# Side-chain changes in a minibinder against a Chloroflexota monooxygenase

The starting design is a helical minibinder of 63 residues that rests against helices of its target, an antibiotic biosynthesis monooxygenase from a Chloroflexota bacterium.

Target sequence: MAEVAIVRRVFLLPGREADALAWLHHTEPLRRAAGQTRQFVVRGLIDSHEYQWIQFWRSYEAYDTWRRGPTRADLNDQRGRFMTHEPTRAYDVVE

Starting binder: SREKRKIIKKIIKQLEKMQSMPSPEAQQKAGLLKVFGKKGLIKVLRNMTLEQLENLYEMLMAQ

This is the structural model for those sequences.
Amino acid sequence: MAEVAIVRRVFLLPGREADALAWLHHTEPLRRAAGQTRQFVVRGLIDSHEYQWIQFWRSYEAYDTWRRGPTRADLNDQRGRFMTHEPTRAYDVVE
Amino acid sequence: SREKRKIIKKIIKQLEKMQSMPSPEAQQKAGLLKVFGKKGLIKVLRNMTLEQLENLYEMLMAQ
């Protein structure tokens, strides 16, 4: 099973950046327990309101199980307090 | 199950211990308690598999 990258463009609500970033970091252990290996949050250099939330997962199967599961659902209930987001894009890691 | 209840108790105890430590790293790892509260976190942990709970506990115990 090949490692995958899961990428989502997110927009952090004005005045909530610190809270949003803390939330992403504080909840990471739950994703790692399910198979996430790393995550990065990057901010746009041109549009500083735009971020990309980049996750690496040990396999697409692990990610797919996570995204359908109740733990992700619990997290999604909270996430809307801090950010809006676009649909997820998935990629194979070729290197 | 009994195995899941035991490990959930261990996870909660460890997070509570880390939350009381002066270390910024320990307080960062204890952030799950801040996000969910104790009762909320137990509810979330009950939805995890035993394997996932074991992975979580191992990560918390790693320095």

On the binder's second helix, Q28 meets target H25, while L32, V35 and F36 cover a patch formed by target W23, H26, T27, L30, L75 and Q78. Binder V44 and N47, on the third helix, reach target D74 and P70, and loop residue M48 leans on target L30. The fourth helix lays Q52, N55, L56 and M59 along target P29, R32, A33 and A34.

All structures and outcomes here come from a computer model's assessment of the interface, and none has been measured. Each mutant is made from, and compared with, the best design so far, called the reference. Changes are always in the binder.

## 1. Q14E and G31S

Q14, in the first helix, has no lasting contact with the target, and G31 just grazes target H26. What happens when they become glutamate and serine?

The mutant is a far poorer predicted binder, and the model cannot place it reliably. Serine may crowd target H26 where glycine leaves room, but its effect cannot be separated from that of the new charge at position 14.

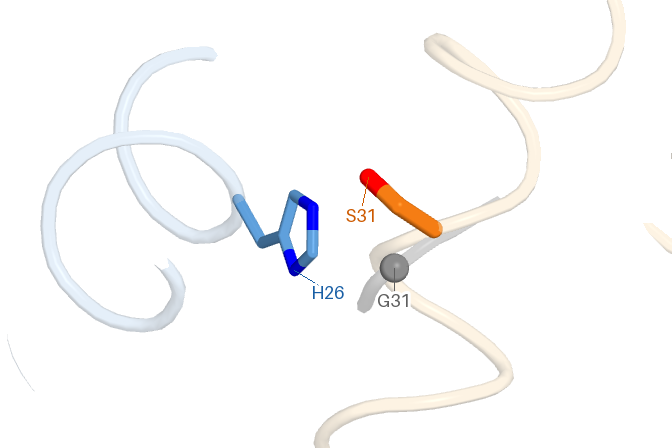
G31S beside target H26, with the old residue in gray, the new one in orange and the target in blue. Only one of the repeated predictions is pictured each time, with dashes for its possible hydrogen bonds; a bond that most other predictions lack is treated as absent in the text.

## 2. F36I

The ring of F36 lies against target L30, L75 and Q78. How does another hydrophobic residue, isoleucine, compare?

It is inferior by the score. I36 touches target T27 and Q78 but misses L30 and L75, and binder V35 loses target T27. Binder K43 gains a salt bridge to target D74 and binder V44 meets target L30, yet these apparently cannot replace the reach of the flat ring.

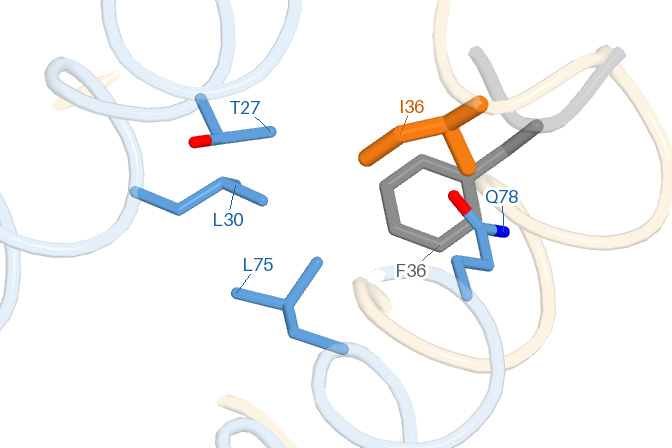
F36I with target T27, L30, L75 and Q78.

## 3. N55W and L56K

N55 rests on target A33 and hydrogen-bonds to its backbone, while L56 touches target P29. What do tryptophan and lysine do here?

The pair is predicted to be severely damaging, and no dependable binding arrangement emerges. Tryptophan replaces a small amide with a bulky ring, and lysine brings charge toward a nonpolar proline. Either could be responsible.

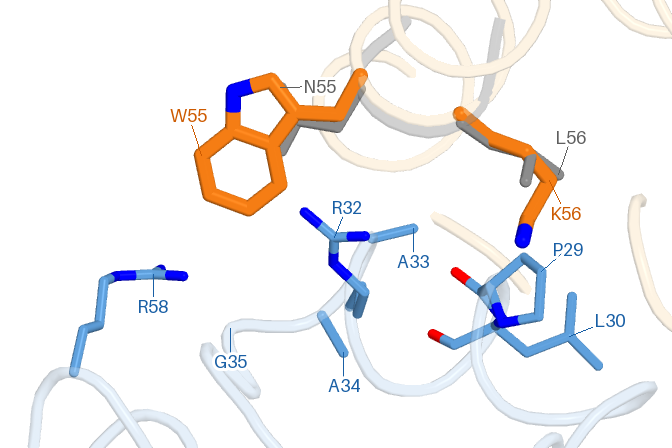
N55W and L56K overlaid on the reference pose, near target P29, L30, R32, A33 and A34.

## 4. K17R and M59Q

K17, in the first helix, makes no persistent target contact, whereas M59 lies on target P29, R32 and A33. How do arginine and glutamine fare?

The modelled interaction gets stronger, and both changes enter the reference. R17 stays out of the interface. Q59 gives up target A33, keeps P29 and R32, and adds a hydrogen bond to the P29 backbone, which methionine's side chain cannot donate. That bond is a plausible cause, although neither change is tested alone.

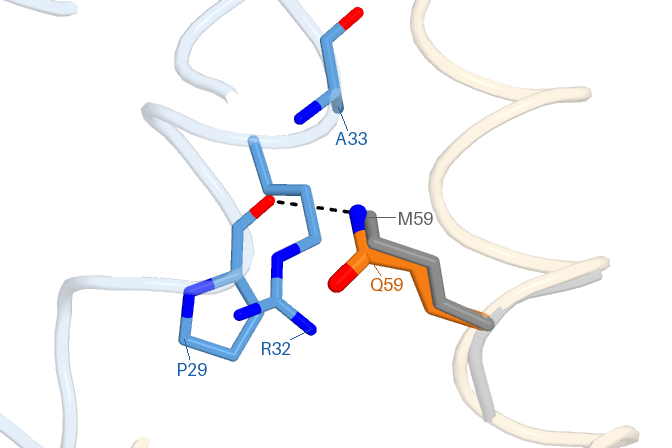
M59Q with target P29, R32 and A33.

## 5. G31E

With no side chain, G31 only brushes target H26. What does glutamate do in that space?

The predicted effect is negative. E31 makes fuller contact with target H26, but binder V35, a helical turn away, loses target W23. The added bulk may hold this part of the helix off the surface.

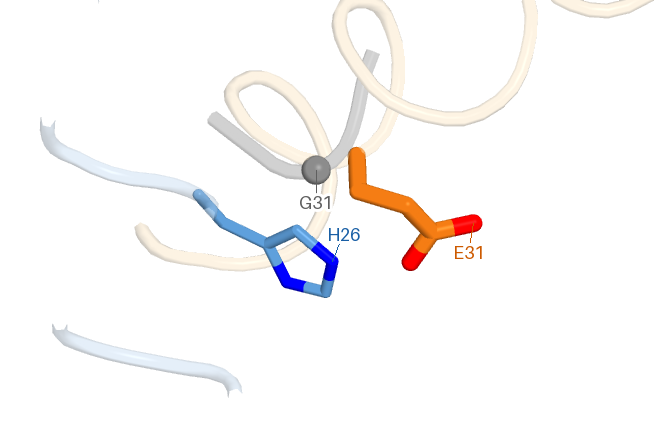
G31E next to target H26.

## 6. V35M and F36A

V35 contacts target W23, H26 and T27, with a backbone hydrogen bond to Q78, and F36 covers target L30, L75 and Q78. What if the first grows and the second shrinks?

The modelled interaction gets much weaker. M35 retains only target W23 and T27, A36 scarcely reaches Q78, and binder V44 leaves target D74. Methionine probably cannot fill the space vacated by the ring, and may carry its own cost.

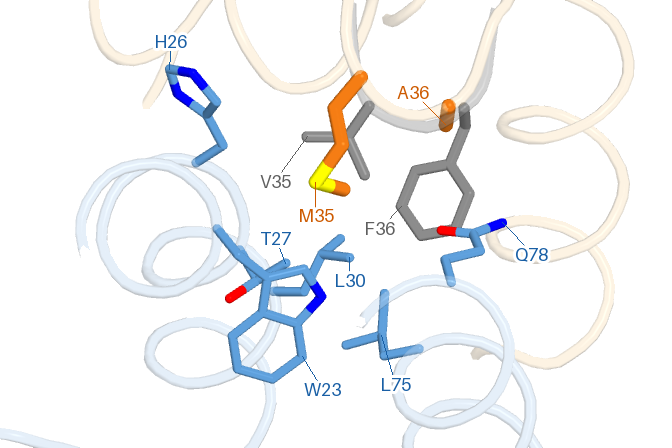
V35M and F36A with target W23, H26, T27, L30, L75 and Q78.

## 7. R5K and V35M

R5, in the first helix, has no regular target partner, while V35 sits on target W23, H26 and T27 and bonds to Q78. How do lysine and methionine perform with F36 in place?

This mutant is a poorer predicted binder. K5 remains uninvolved. M35 touches target W23, H26 and Q78 but loses T27 and the backbone hydrogen bond, and binder F36 loses target L30. Compact valine seems to seat the helix better, though a contribution from R5K is not excluded.

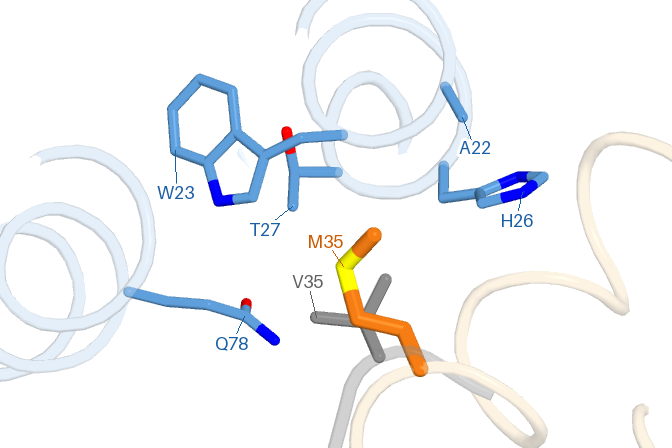
V35M among target A22, W23, H26, T27 and Q78.

## 8. F36L and Q59H

F36 spans target L30, L75 and Q78, and Q59 touches target P29 and R32 while bonding to the P29 backbone. What follows from leucine and histidine?

The mutant is far inferior by the score. L36 only skims the ring's former partners, and H59 keeps its neighbors without the hydrogen bond. Binder V44 shifts from target D74 to L30, binder K43 forms a salt bridge with D74, and binder V35 loses target T27. Looser packing and the missing bond may both contribute.

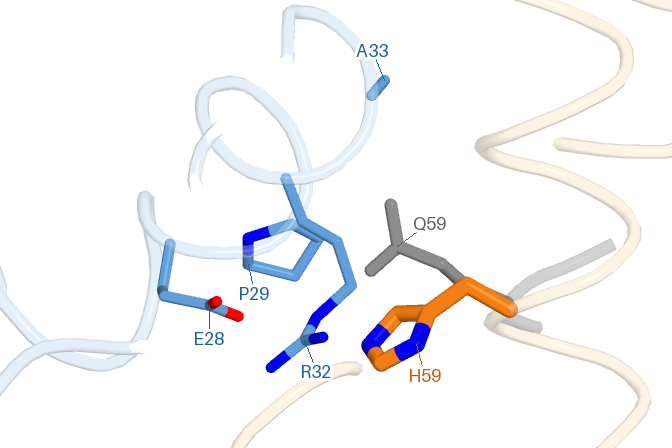
Q59H with target E28, P29, R32 and A33.

## 9. G31A

G31 makes only glancing contact with target H26. What is the effect of adding just a methyl group?

The change is predicted to be damaging. A31 presses on target H26, while binder V35 loses target W23 and T27. Glutamate causes a similar trade, which suggests that the obstacle is space more than charge.

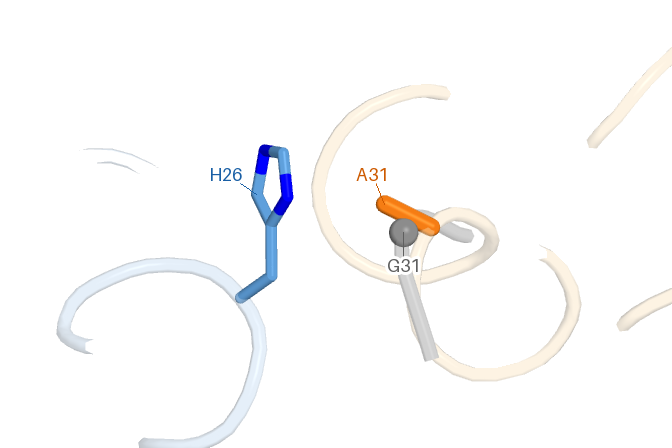
G31A beside target H26.

## 10. Q52H

In the reference, Q52 lightly touches target A33 and A34. How does histidine compare?

It is superior by the score, so Q52H is carried forward. H52 settles against both alanines. Their small side chains offer a shallow surface, which a flat, rigid ring probably covers better than flexible glutamine does.

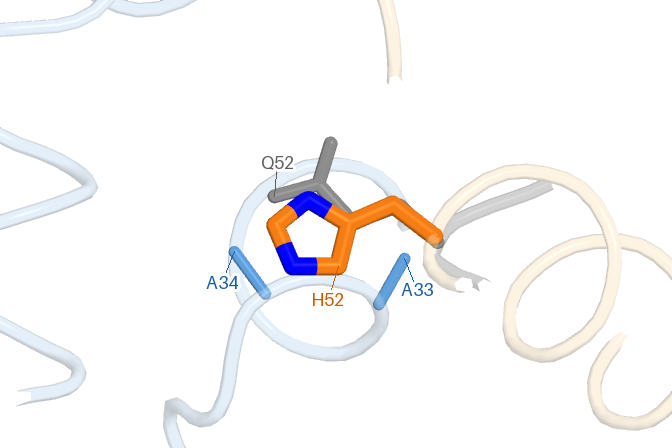
Q52H with target A33 and A34.

## 11. L32K

Binder L32 nestles against target H26 and L30. What happens when lysine takes its place?

The predicted effect is strongly negative, and the model finds no trustworthy placement. A likely reason is that lysine removes leucine's branched nonpolar surface and puts a charge where it would be partly shielded from water.

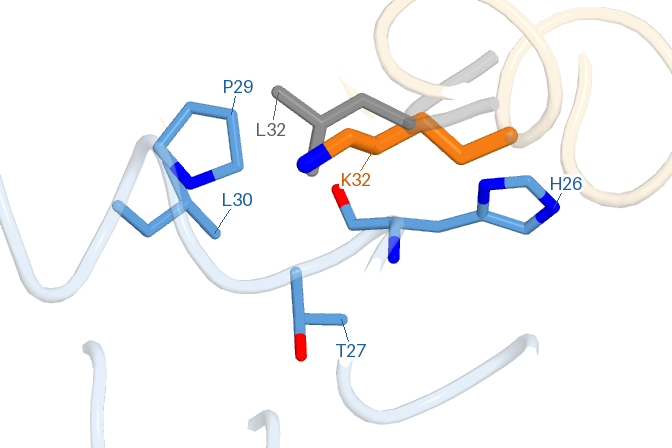
L32K overlaid on the reference pose, with target H26, T27, P29 and L30.

## 12. L32M and Q59W

L32 contacts target H26 and L30, and Q59 meets target R32 and bonds to the P29 backbone. How do methionine and tryptophan fare?

The modelled interaction weakens. M32 trades its partners for target P29, and W59 touches target P29 and R32 without the hydrogen bond. Binder K29 loses target P29, target T27 passes from binder V35 to F36, and binder N47 gains a bond to target D74. The losses apparently outweigh the gains, but neither change can be singled out.

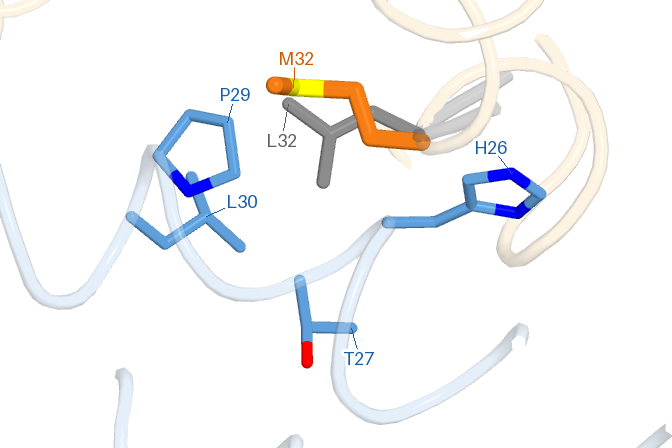
L32M with target H26, T27, P29 and L30.

## 13. F36H

F36 presents an aromatic ring to target L30, L75 and Q78. What does histidine's ring do there?

The mutant is a much poorer predicted binder, with no reliable position on the target. Histidine is smaller and more polar, which probably suits the two leucines badly. Taken with F36I, this suggests that both reach and hydrophobicity matter.

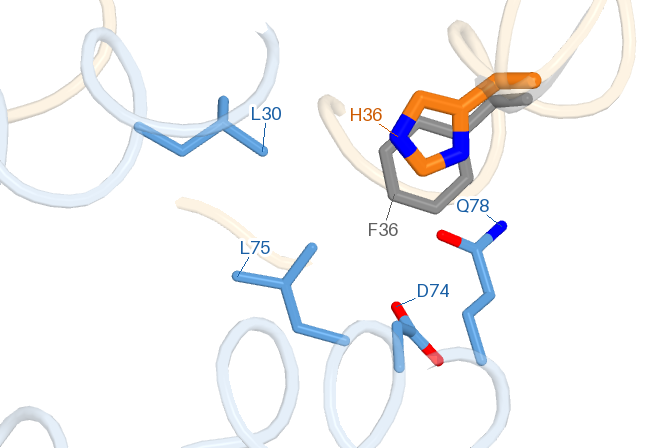
F36H overlaid on the reference pose, with target L30, D74, L75 and Q78.

## 14. L32Y and H52W

L32 lies on target H26 and L30, and H52 on target A33 and A34. What comes of placing large aromatic residues at both sites?

The combination is predicted to be highly damaging, and its binding geometry is uncertain. Tyrosine may overfill leucine's space, or tryptophan may fit poorly over the alanines. There are no dependable contacts to decide between them.

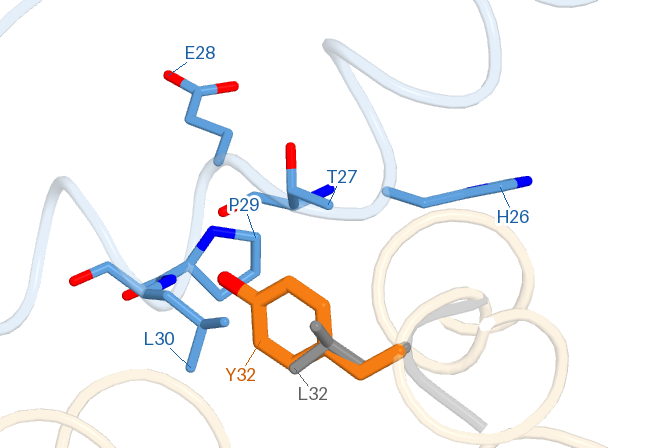
L32Y overlaid on the reference pose, with target H26, T27, E28, P29 and L30.

## 15. Q28H and M48L

Q28 touches target H25 and makes a backbone hydrogen bond to H26, while M48 reaches target L30. How do histidine and leucine compare?

The result is inferior by the score. H28 keeps target H25 but not the bond, L48 contacts target T71 instead of L30, and binder K29 loses target P29. Leucine may lack methionine's reach, and the ring may shift the second helix, but the effects are not separated.

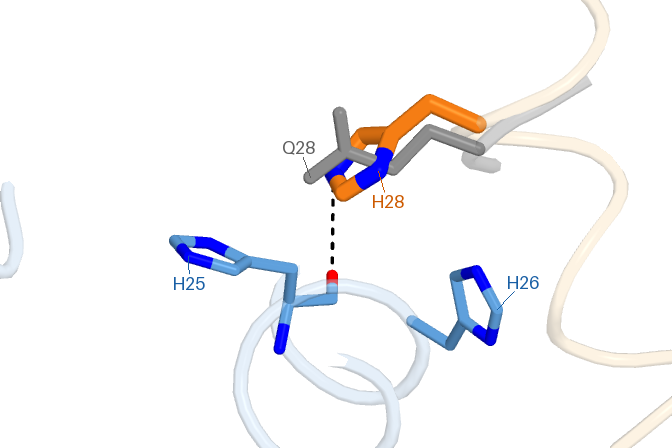
Q28H with target H25 and H26.

## 16. K29Y

Binder K29 rests on target P29. What happens when it becomes tyrosine?

The change is predicted to be advantageous and joins the reference. Y29 keeps target P29 and hydrogen-bonds to target R32. Binder Q28 now also touches P29 and bonds to target E28 and the H25 backbone, although binder V35 and Q59 lose their packing against target T27 and P29, respectively. Aromatic rings sit well on proline, and removing a positive charge near an arginine may also help.

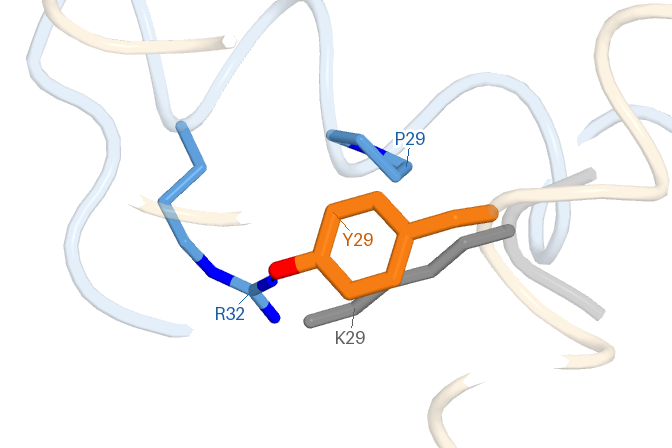
K29Y with target P29 and R32.

## 17. Q28I

Q28 now touches target H25 and P29, bonds to target E28 and the H25 backbone, and uses its own backbone to bond to target H26. What does isoleucine do here?

The predicted effect is negative. I28 retains the packing on target H25 and the bond to H26 but loses the rest, while binder Q59 regains packing on target P29. The likely cost is the loss of the amide, whose hydrogen bonds a hydrocarbon side chain cannot make.

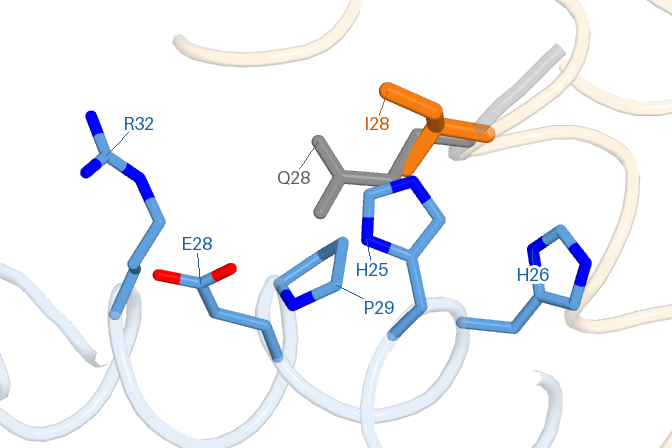
Q28I with target H25, H26, E28, P29 and R32.

## The final design and the target's preferences

The best design is mutant 16, carrying K17R, K29Y, Q52H and M59Q. It is a far better predicted binder than the starting design, and its interface is modelled with confidence.

Final binder: SREKRKIIKKIIKQLERMQSMPSPEAQQYAGLLKVFGKKGLIKVLRNMTLEHLENLYEQLMAQ

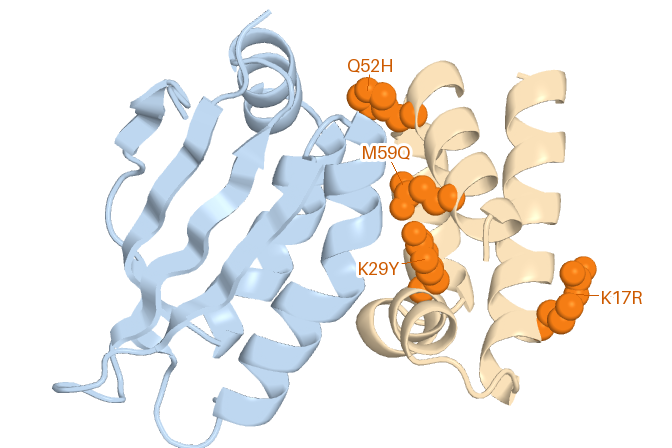
The whole final complex, with the target in pale blue, the binder in pale orange and side chains that differ from the start as orange spheres.

At the center, the predictions favor closely fitted hydrophobic side chains on the binder: L32 on target L30, compact V35 on target H26, and F36 across target T27, L30, L75 and Q78. Binder M48 adds contact with target L30 and T71, while V44 and N47 meet target D74. Glycine is preferred at binder position 31, where even alanine seems too large.

Around this center, they favor rings on shallow surfaces and amides that form hydrogen bonds. Binder Y29 covers target P29 and bonds to R32, and binder H52 covers target A33 and A34. Binder Q28, N55 and Q59 bond to the target backbone at H25, A33 and P29, respectively, although the evidence for N55 and Q59 comes only from paired changes.

The predictions argue against lysine at binder position 32, a smaller or more polar residue at 36, added bulk at 31 and probably 35, and the loss of those amides.